# Side-chain substitutions in an antibody Fv directed at an Lrp/AsnC family regulator

The target was an Lrp/AsnC family transcriptional regulator from a Bacillota bacterium, possibly a single domain: MGLRAYFLLKVKSETGRDDLRNGVLELEEIPDVDYVEPVAGAFDLVVMTETPSSLEEITAKIAGLPWVDNFTTLRVVDLFDRQTPYPGEGA

The starting antibody Fv, numbered sequentially along each chain, was: VH: DVQLQESGPSLVKPSQTLSLTCSVTGDSVTSEMWSWIRKFPGNRLEYMGYVKRVGKARYNPSLKSRISITRDTSKNQYYLDLNSVTTEDTATYYCANGDLEYWGQGTLVTVSA VL: DIVLTQSPATLSVTPGNSVSLSCRASQSVSTELHWYQQKSHESPRLLIKAASTLESGIPSRFSGSGSGTDFTLSINSVETEDFGMYFCQQSESFPLTFGGGTKLEIK

The two are predicted to dock like this:
């Protein structure tokens, strides 16, 4: 039912720095999106999401962004049944 | 064992704001998503919206901009505010977790002049 | 919004007989379809999640099946405590939506 997932995005090679900034802001306006982190390495952005519905809606929104080349989805699993506060709660 | 309890007025006049509190015990209000649902006379259920672990909220478009869901971590509570109510907002209001597995007992709110 | 249509609206049954309740979605919800029971003056109780997964503590006479748009809740050998309202609910798409309910009553 409720789902947490990470989307690992690669942007199109012609994407300039200003266009990437605008892309991050566009992602952050999506209700399911909690964080967007620009990264170096195999991917360009890490997008963390949380939704009470399936991932189909957020997946379709990300797939529809013309500046996104491709992405990989990692669904969060509960390995230890830990009740850790969400990032930023206790900071 | 998570427990949820709704509280608030049972009678609200048209055009006023309906304000309800959900008190959460057995879990932290910041460790899960929390929802509001209502059941109209005639057994129609409507999902109203939720607040996420990071504090962002999302609302059913049917409620337009009349709804607000917030929380208070120090009291371990979350809240429903529904503005500009009419008699069509008369319903039993439930708080629930994000998976809709744990529900409060429900509180009937009547909107009447 | 995804509309869930439950049929029949009322189902009369003699205890000991078996019944099936139908839920039809206006578009595919994959297996993101859940079943609730609500008795008078009680909160909804989750019976089946993800079309066919029986919740802990729910009697094995309850079962669910289906995917896509057509779903069935089956109760084998109905008992007197089973009478009440049954709702389907989808979590494929926001907003989450509920069916109109089926009332299960004694014949």
């Amino acid at each position: 039912m409720g789902l947490r997932a990470y989307f690992l995005l690669k942007v199109k090679s012609e994407t300039g720095r200003d266009d990437l900034r605008n892309g991050v802001l566009e992602l952050e306006e999506i209700p399911d999106v909690d964080y967007v982190e620009p990264v170096a390495g195999a991917f360009d952005l890490v997008v963390m999401t949380e939704t009470p519905s399936s991932l189909e809606e957020i997946t379709a929104k990300i797939a529809g962004l013309p500046w996104v080349d491709n992405f990989t989805t990692l669904r969060v699993v509960d390995l230890f049944d830990r009740q850790t506060p969400y990032p930023g709660e206790g900071a | 064992d998570v427990q949820l309890q709704e509280s608030g007025p049972s009678l609200v006049k048209p055009s006023q704001t309906l304000s309800l509190t959900c008190s959460v015990t057995g879990d932290s209000v910041t460790s899960e998503m929390w929802s509001w649902i209502r059941k109209f006379p005639g057994n129609r259920l409507e999902y109203m919206g939720y607040v996420k672990r990071v504090g962002k909220a999302r609302y059913n478009p049917s409620l337009k901009s009349r709804i607000s869901i917030t929380r208070d971590t120090s009291k371990n509570q979350y809240y429903l505010d529904l503005n500009s109510v009419t008699t069509e907002d008369t319903a039993t209001y439930y708080c629930a977790n994000g998976d809709l597995e744990y529900w409060g007992q429900g509180t009937l709110v009547t909107v009447s002049a | 919004d995804i509309v869930l249509t439950q049929s029949p609206a009322t189902l009369s049954v003699t205890p000991g007989n078996s019944v099936s309740l139908s839920c039809r979605a206006s578009q595919s919800v994959s297996t993101e379809l859940h079943w609730y029971q609500q008795k008078s003056h009680e909160s909804p109780r989750l019976l089946i999640k993800a079309a066919s997964t029986l919740e802990s503590g729910i009697p094995s006479r309850f079962s669910g099946s289906g995917s896509g748009t057509d779903f069935t809740l089956s109760i084998n050998s109905v008992e007197t405590e089973d009478f009440g309202m049954y709702f389907c609910q989808q979590s494929e798409s926001f907003p989450l939506t509920f069916g109109g309910g089926t009332k299960l009553e004694i014949k």

The site comprised the target's N-terminus and the segments around Pro31–Tyr35 and Met48–Glu57, both rich in acidic residues. All structures and binding effects described here were inferred by computation, not observed. Each candidate was built on, and compared with, the incumbent, the best design up to that point.

## CDR-L3 and its surroundings

The first candidate had leucine in place of light-chain Glu92, which hydrogen-bonded to target Ser54 and lay against the like-charged Glu56. The substitution was predicted to be harmless. Leucine kept the backbone bond and the packing, so relief of repulsion may have offset the lost side-chain bond.

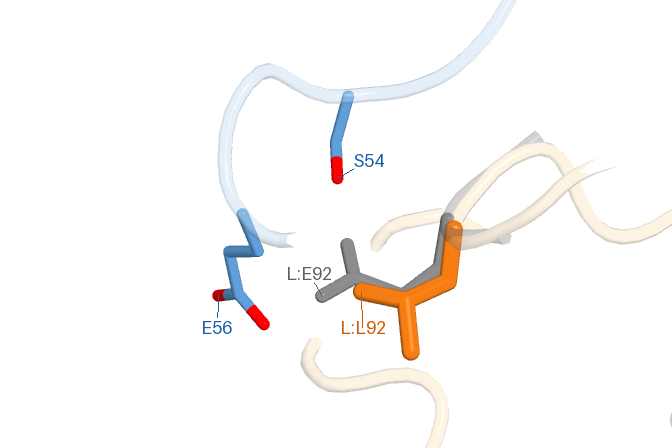
Leucine in place of light-chain Glu92 near target Ser54 and Glu56, with the old side chain gray, the new one orange and the target blue. The close-ups each come from a single predicted structure, whose polar contacts are dashed; the text goes by what most predictions agree on, which may be fewer bonds.

Tyrosine was tried in place of light-chain Ser91, which shared a backbone hydrogen bond with target Ser54. The score was essentially unchanged. That bond, which needs no particular side chain, survived, although light-chain His34 lost contact with target Met1.

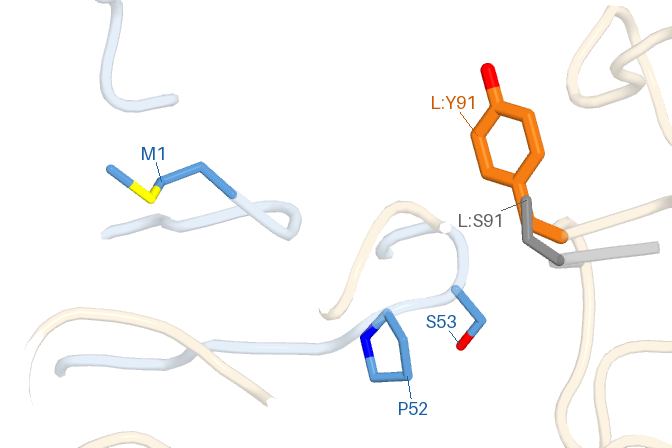
Tyrosine in place of light-chain Ser91, with target Met1, Pro52 and Ser53.

One candidate combined tryptophan in place of light-chain Ser91 with isoleucine, leucine and serine in place of heavy-chain Thr30, Val54 and Asp99. Thr30 had no steady contact, Val54 touched target Asp34 and Tyr86, and Asp99 engaged target Met1 and Gly2. It performed comparably in silico. Tryptophan reached target Leu3 and Ser53, isoleucine Pro85, and leucine Tyr35 and Met48, while serine only grazed Met1. Gains and losses may have cancelled.

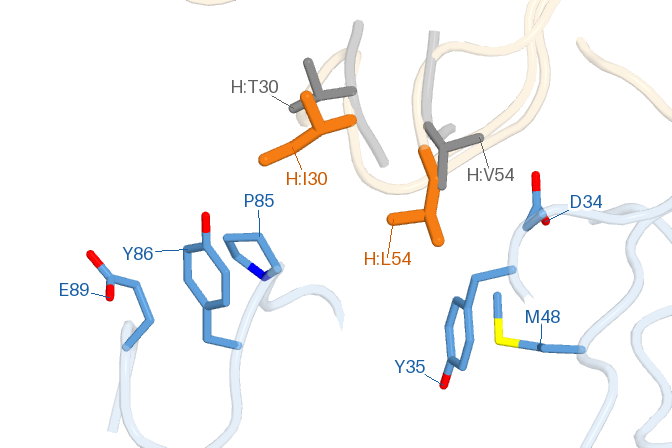
Leucine and isoleucine in place of heavy-chain Val54 and Thr30, with target Asp34, Tyr35, Met48, Pro85, Tyr86 and Glu89.

## CDR-H2 and the neighbouring light-chain loops

Heavy-chain Arg58 packed against target Pro31 and formed salt bridges with Asp32 and Glu57, close to the like-charged Lys61. Leucine in its place was predicted to be harmless. Only the Pro31 contact remained, but light-chain Ser93 gained a hydrogen bond to target Glu57, perhaps compensating.

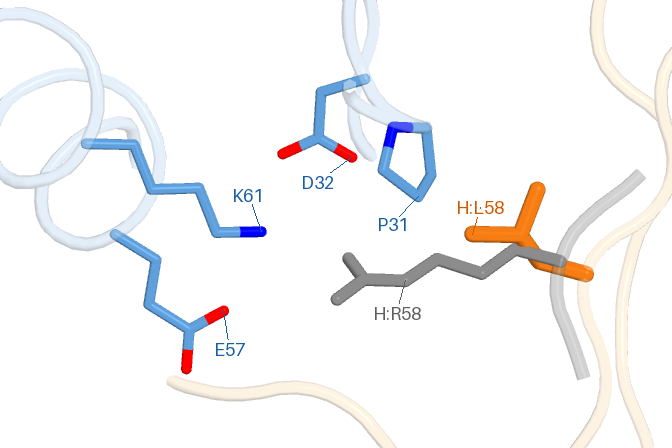
Leucine in place of heavy-chain Arg58, with target Pro31, Asp32, Glu57 and Lys61.

Methionine was introduced in place of heavy-chain Val54, the neighbour of target Asp34 and Tyr86. This candidate was superior by the score and became the incumbent. Methionine touched only Asp34, and heavy-chain Lys56 now met target Pro31; these contacts did not readily explain the gain.

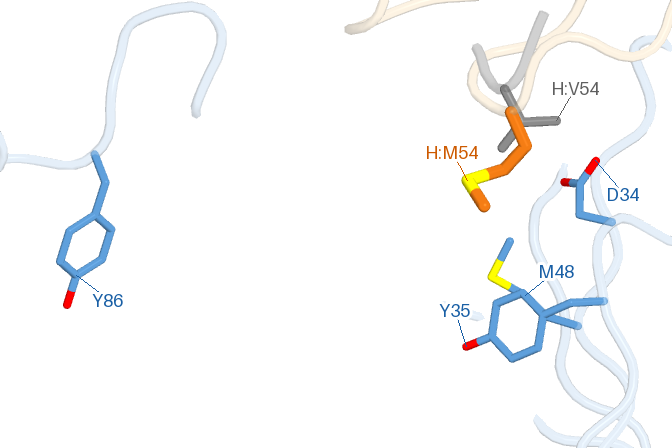
Methionine in place of heavy-chain Val54, with target Asp34, Tyr35, Met48 and Tyr86.

The next candidate had valine in place of heavy-chain Ala57, which lacked steady contacts, and tyrosine, lysine and leucine in place of light-chain Glu32, Ser91 and Glu92. Glu32 grazed target Met1, Ser91 and Glu92 bonded to target Ser54, and Glu92 lay near target Glu56. It outperformed the incumbent in silico, and all four substitutions were retained. Tyrosine and leucine packed against target Glu56, lysine against Pro52 and Ser53, and valine brushed Pro31. Removing negative charge near an acidic surface plausibly helped, but no substitution could be credited individually, and leucine alone had been neutral.

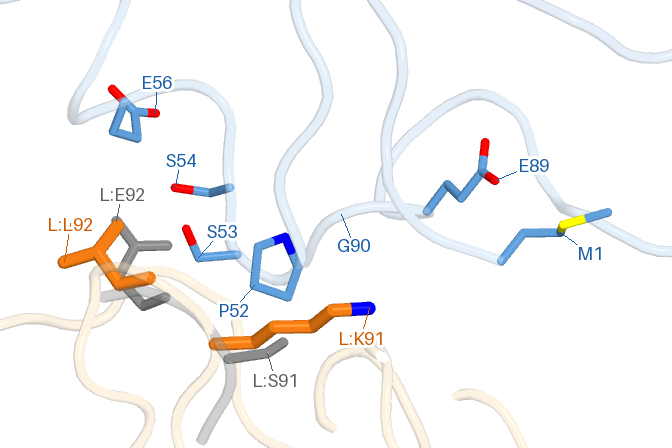
Lysine and leucine in place of light-chain Ser91 and Glu92, with target Met1, Pro52–Ser54, Glu56, Glu89 and Gly90.

## CDR-H1 and CDR-H3

Tyrosine was put in place of heavy-chain Met33, which rested on target Gly2 and Glu50–Pro52. The candidate was markedly inferior by the score. Tyrosine added bonds to the target backbone at Glu50 and Thr51, but heavy-chain Arg53 lost its backbone bond to target Glu50, and other neighbours lost packing. The rigid ring probably crowded a space suited to flexible methionine.

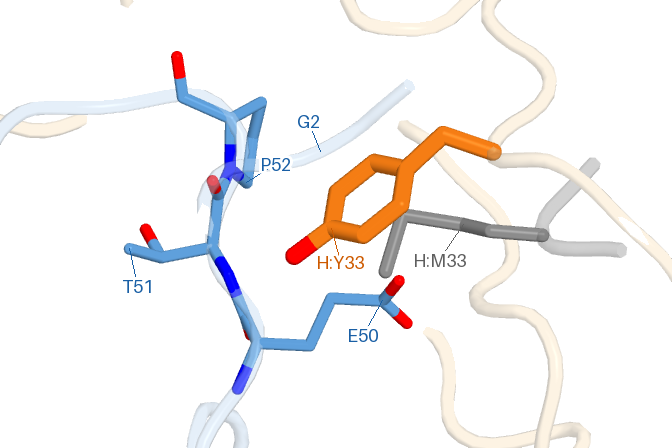
Tyrosine in place of heavy-chain Met33, with target Gly2 and Glu50–Pro52.

Leucine in place of heavy-chain Asp99, then hydrogen-bonded to target Met1, was paired with methionine in place of the non-contacting light-chain Thr31. The pair was predicted to be harmful. Leucine packed on Met1 without bonding, methionine touched nothing steadily, and light-chain Lys91 lost target Pro52 and Ser53. A hydrophobe may suit the polar N-terminus poorly, though the two effects could not be separated.

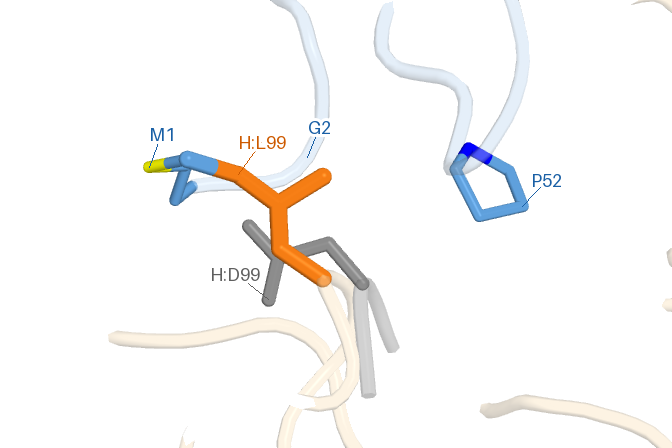
Leucine in place of heavy-chain Asp99, with target Met1, Gly2 and Pro52.

Glutamate in place of the same Asp99 tested a longer acid against target Met1. It matched the incumbent in silico. Glutamate packed against target Met1 and Gly2 without the hydrogen bond, suggesting that this bond was dispensable.

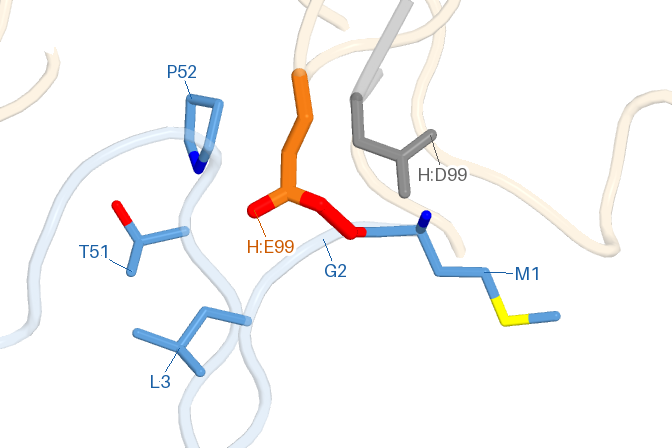
Glutamate in place of heavy-chain Asp99, with target Met1–Leu3, Thr51 and Pro52.

## CDR-H2 and CDR-L3 around target Asp32 and Pro52

Another candidate carried phenylalanine, leucine, phenylalanine and tryptophan in place of heavy-chain Tyr50, Lys52, Lys56 and Arg58. Tyr50 bonded to target Asp32, both lysines bonded to the target backbone, and Lys52 and Arg58 formed salt bridges. It underperformed severely in silico. No reliable complex was predicted, presumably because hydrophobic side chains could not satisfy the target's carboxylates and carbonyls.

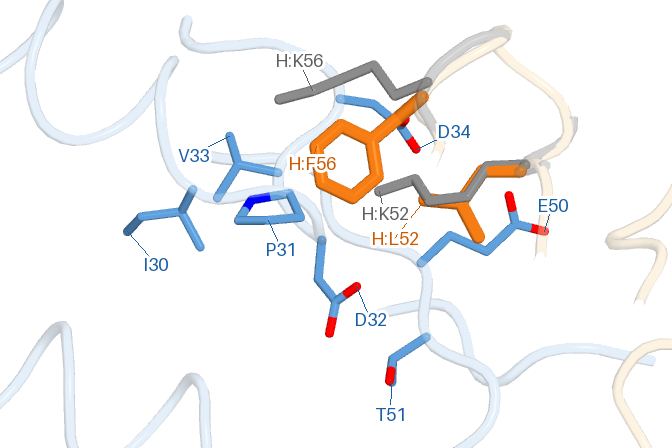
Leucine and phenylalanine in place of heavy-chain Lys52 and Lys56, overlaid on the incumbent's pose, with target Ile30–Asp34, Glu50 and Thr51.

Light-chain Phe94 lightly touched target Ser53 and Glu57, and light-chain Leu96 packed on Ser53. Leucine and tryptophan in their respective places were predicted to be very harmful. Leucine made no steady contact, tryptophan met target Pro52, and light-chain Lys91 lost its backbone bond to target Ser54. Bulk at position 96 may have displaced the loop, although neither substitution was tested alone.

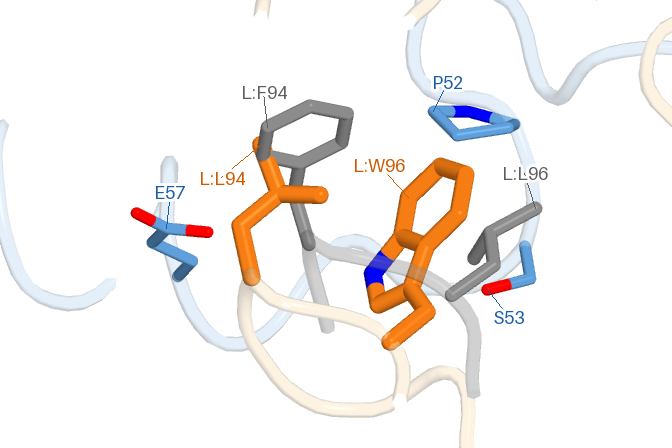
Tryptophan and leucine in place of light-chain Leu96 and Phe94, with target Pro52, Ser53 and Glu57.

Tryptophan in place of that lightly engaged Phe94 was combined with valine in place of light-chain Leu33, which had no steady contact. Superior by the score, this candidate became the incumbent. Tryptophan still only skimmed the target and valine stayed clear, but heavy-chain Tyr50 gained packing, and Lys52 a salt bridge, with target Asp32. The benefit may therefore have been indirect.

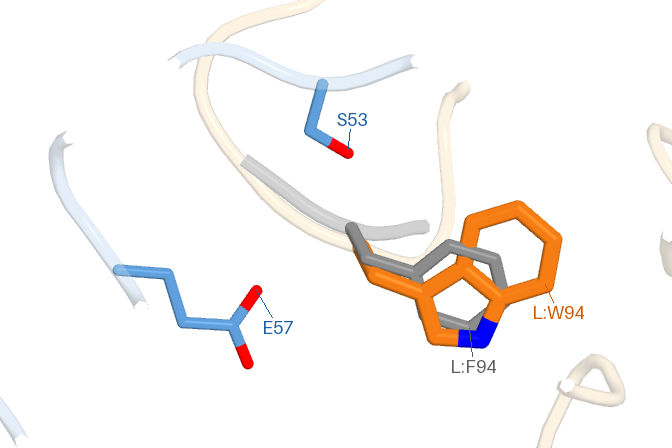
Tryptophan in place of light-chain Phe94, with target Ser53 and Glu57.

Lysine and tyrosine were then exchanged, in place of heavy-chain Tyr50 and Lys52. Tyr50 contacted target Asp32 and Pro52, while Lys52 bridged target Asp32 and Asp34. The result was far inferior by the score, with no dependable binding geometry. Net charge was conserved, so the placement of these groups apparently mattered.

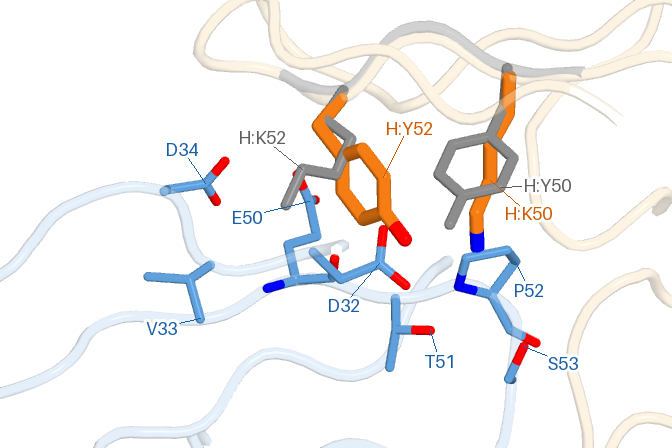
Tyrosine and lysine in place of heavy-chain Lys52 and Tyr50, overlaid on the incumbent's pose, with target Asp32–Asp34 and Glu50–Ser53.

A further candidate had isoleucine, glycine, leucine and tyrosine in place of heavy-chain Tyr50, Arg53, Lys56 and Arg58. These residues engaged, respectively, target Asp32, Glu50, the Val33–Asp34 backbone, and Asp32 and Glu57. It underperformed heavily in silico. The complex could not be modelled confidently, suggesting that Lys52 could not anchor the loop without its polar neighbours.

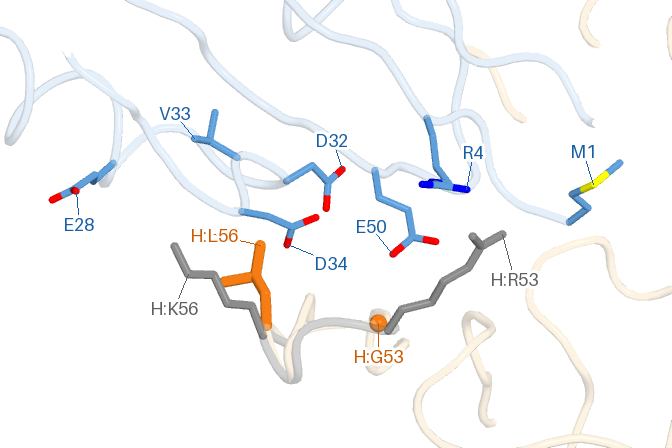
Glycine and leucine in place of heavy-chain Arg53 and Lys56, overlaid on the incumbent's pose, with target Met1, Arg4, Glu28, Asp32–Asp34 and Glu50.

Lysine was tried in place of heavy-chain Arg53, which formed a salt bridge with target Glu50 beside target Arg4. The substitution was predicted to be harmless. The salt bridge disappeared, but the backbone bond and packing with Glu50 persisted and evidently sufficed.

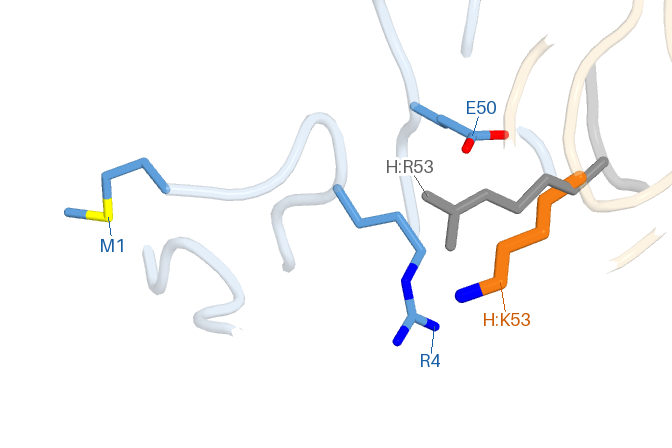
Lysine in place of heavy-chain Arg53, with target Met1, Arg4 and Glu50.

## The interface as a whole

The best design carried heavy-chain Met54 and Val57 with light-chain Tyr32, Val33, Lys91, Leu92 and Trp94. It was far superior to the starting Fv by the score, and its interface was predicted confidently.

Its sequence was: VH: DVQLQESGPSLVKPSQTLSLTCSVTGDSVTSEMWSWIRKFPGNRLEYMGYVKRMGKVRYNPSLKSRISITRDTSKNQYYLDLNSVTTEDTATYYCANGDLEYWGQGTLVTVSA VL: DIVLTQSPATLSVTPGNSVSLSCRASQSVSTYVHWYQQKSHESPRLLIKAASTLESGIPSRFSGSGSGTDFTLSINSVETEDFGMYFCQQKLSWPLTFGGGTKLEIK

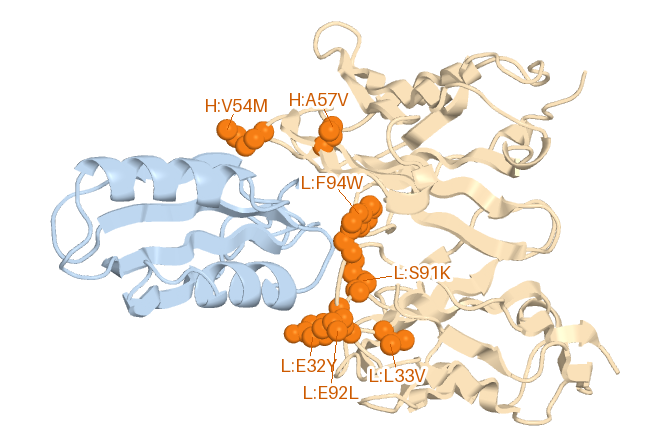
The final complex, with the target pale blue, the binder pale orange and side chains differing from the start as orange spheres.

The predictions favored a basic, hydrogen-bonding CDR-H2 facing target Asp32, Asp34 and Glu50: heavy-chain Tyr50, Lys52 and Lys56, with arginine or lysine at 53. These positions were implicated mainly as a group, whereas Arg58 alone was replaceable. Methionine was preferred at heavy-chain 33, over target Glu50–Pro52, and at 54, beside target Asp34, while either acid served at 99.

On the light chain, the predictions favored backbone bonds from positions 91 and 92 to target Ser54, uncharged side chains at 32 and 92 against target Glu56, an aromatic at 94 and leucine at 96. They disfavored stripping or rearranging the CDR-H2 charges, tyrosine at heavy-chain 33 and, less certainly, leucine at heavy-chain 99 or tryptophan at light-chain 96.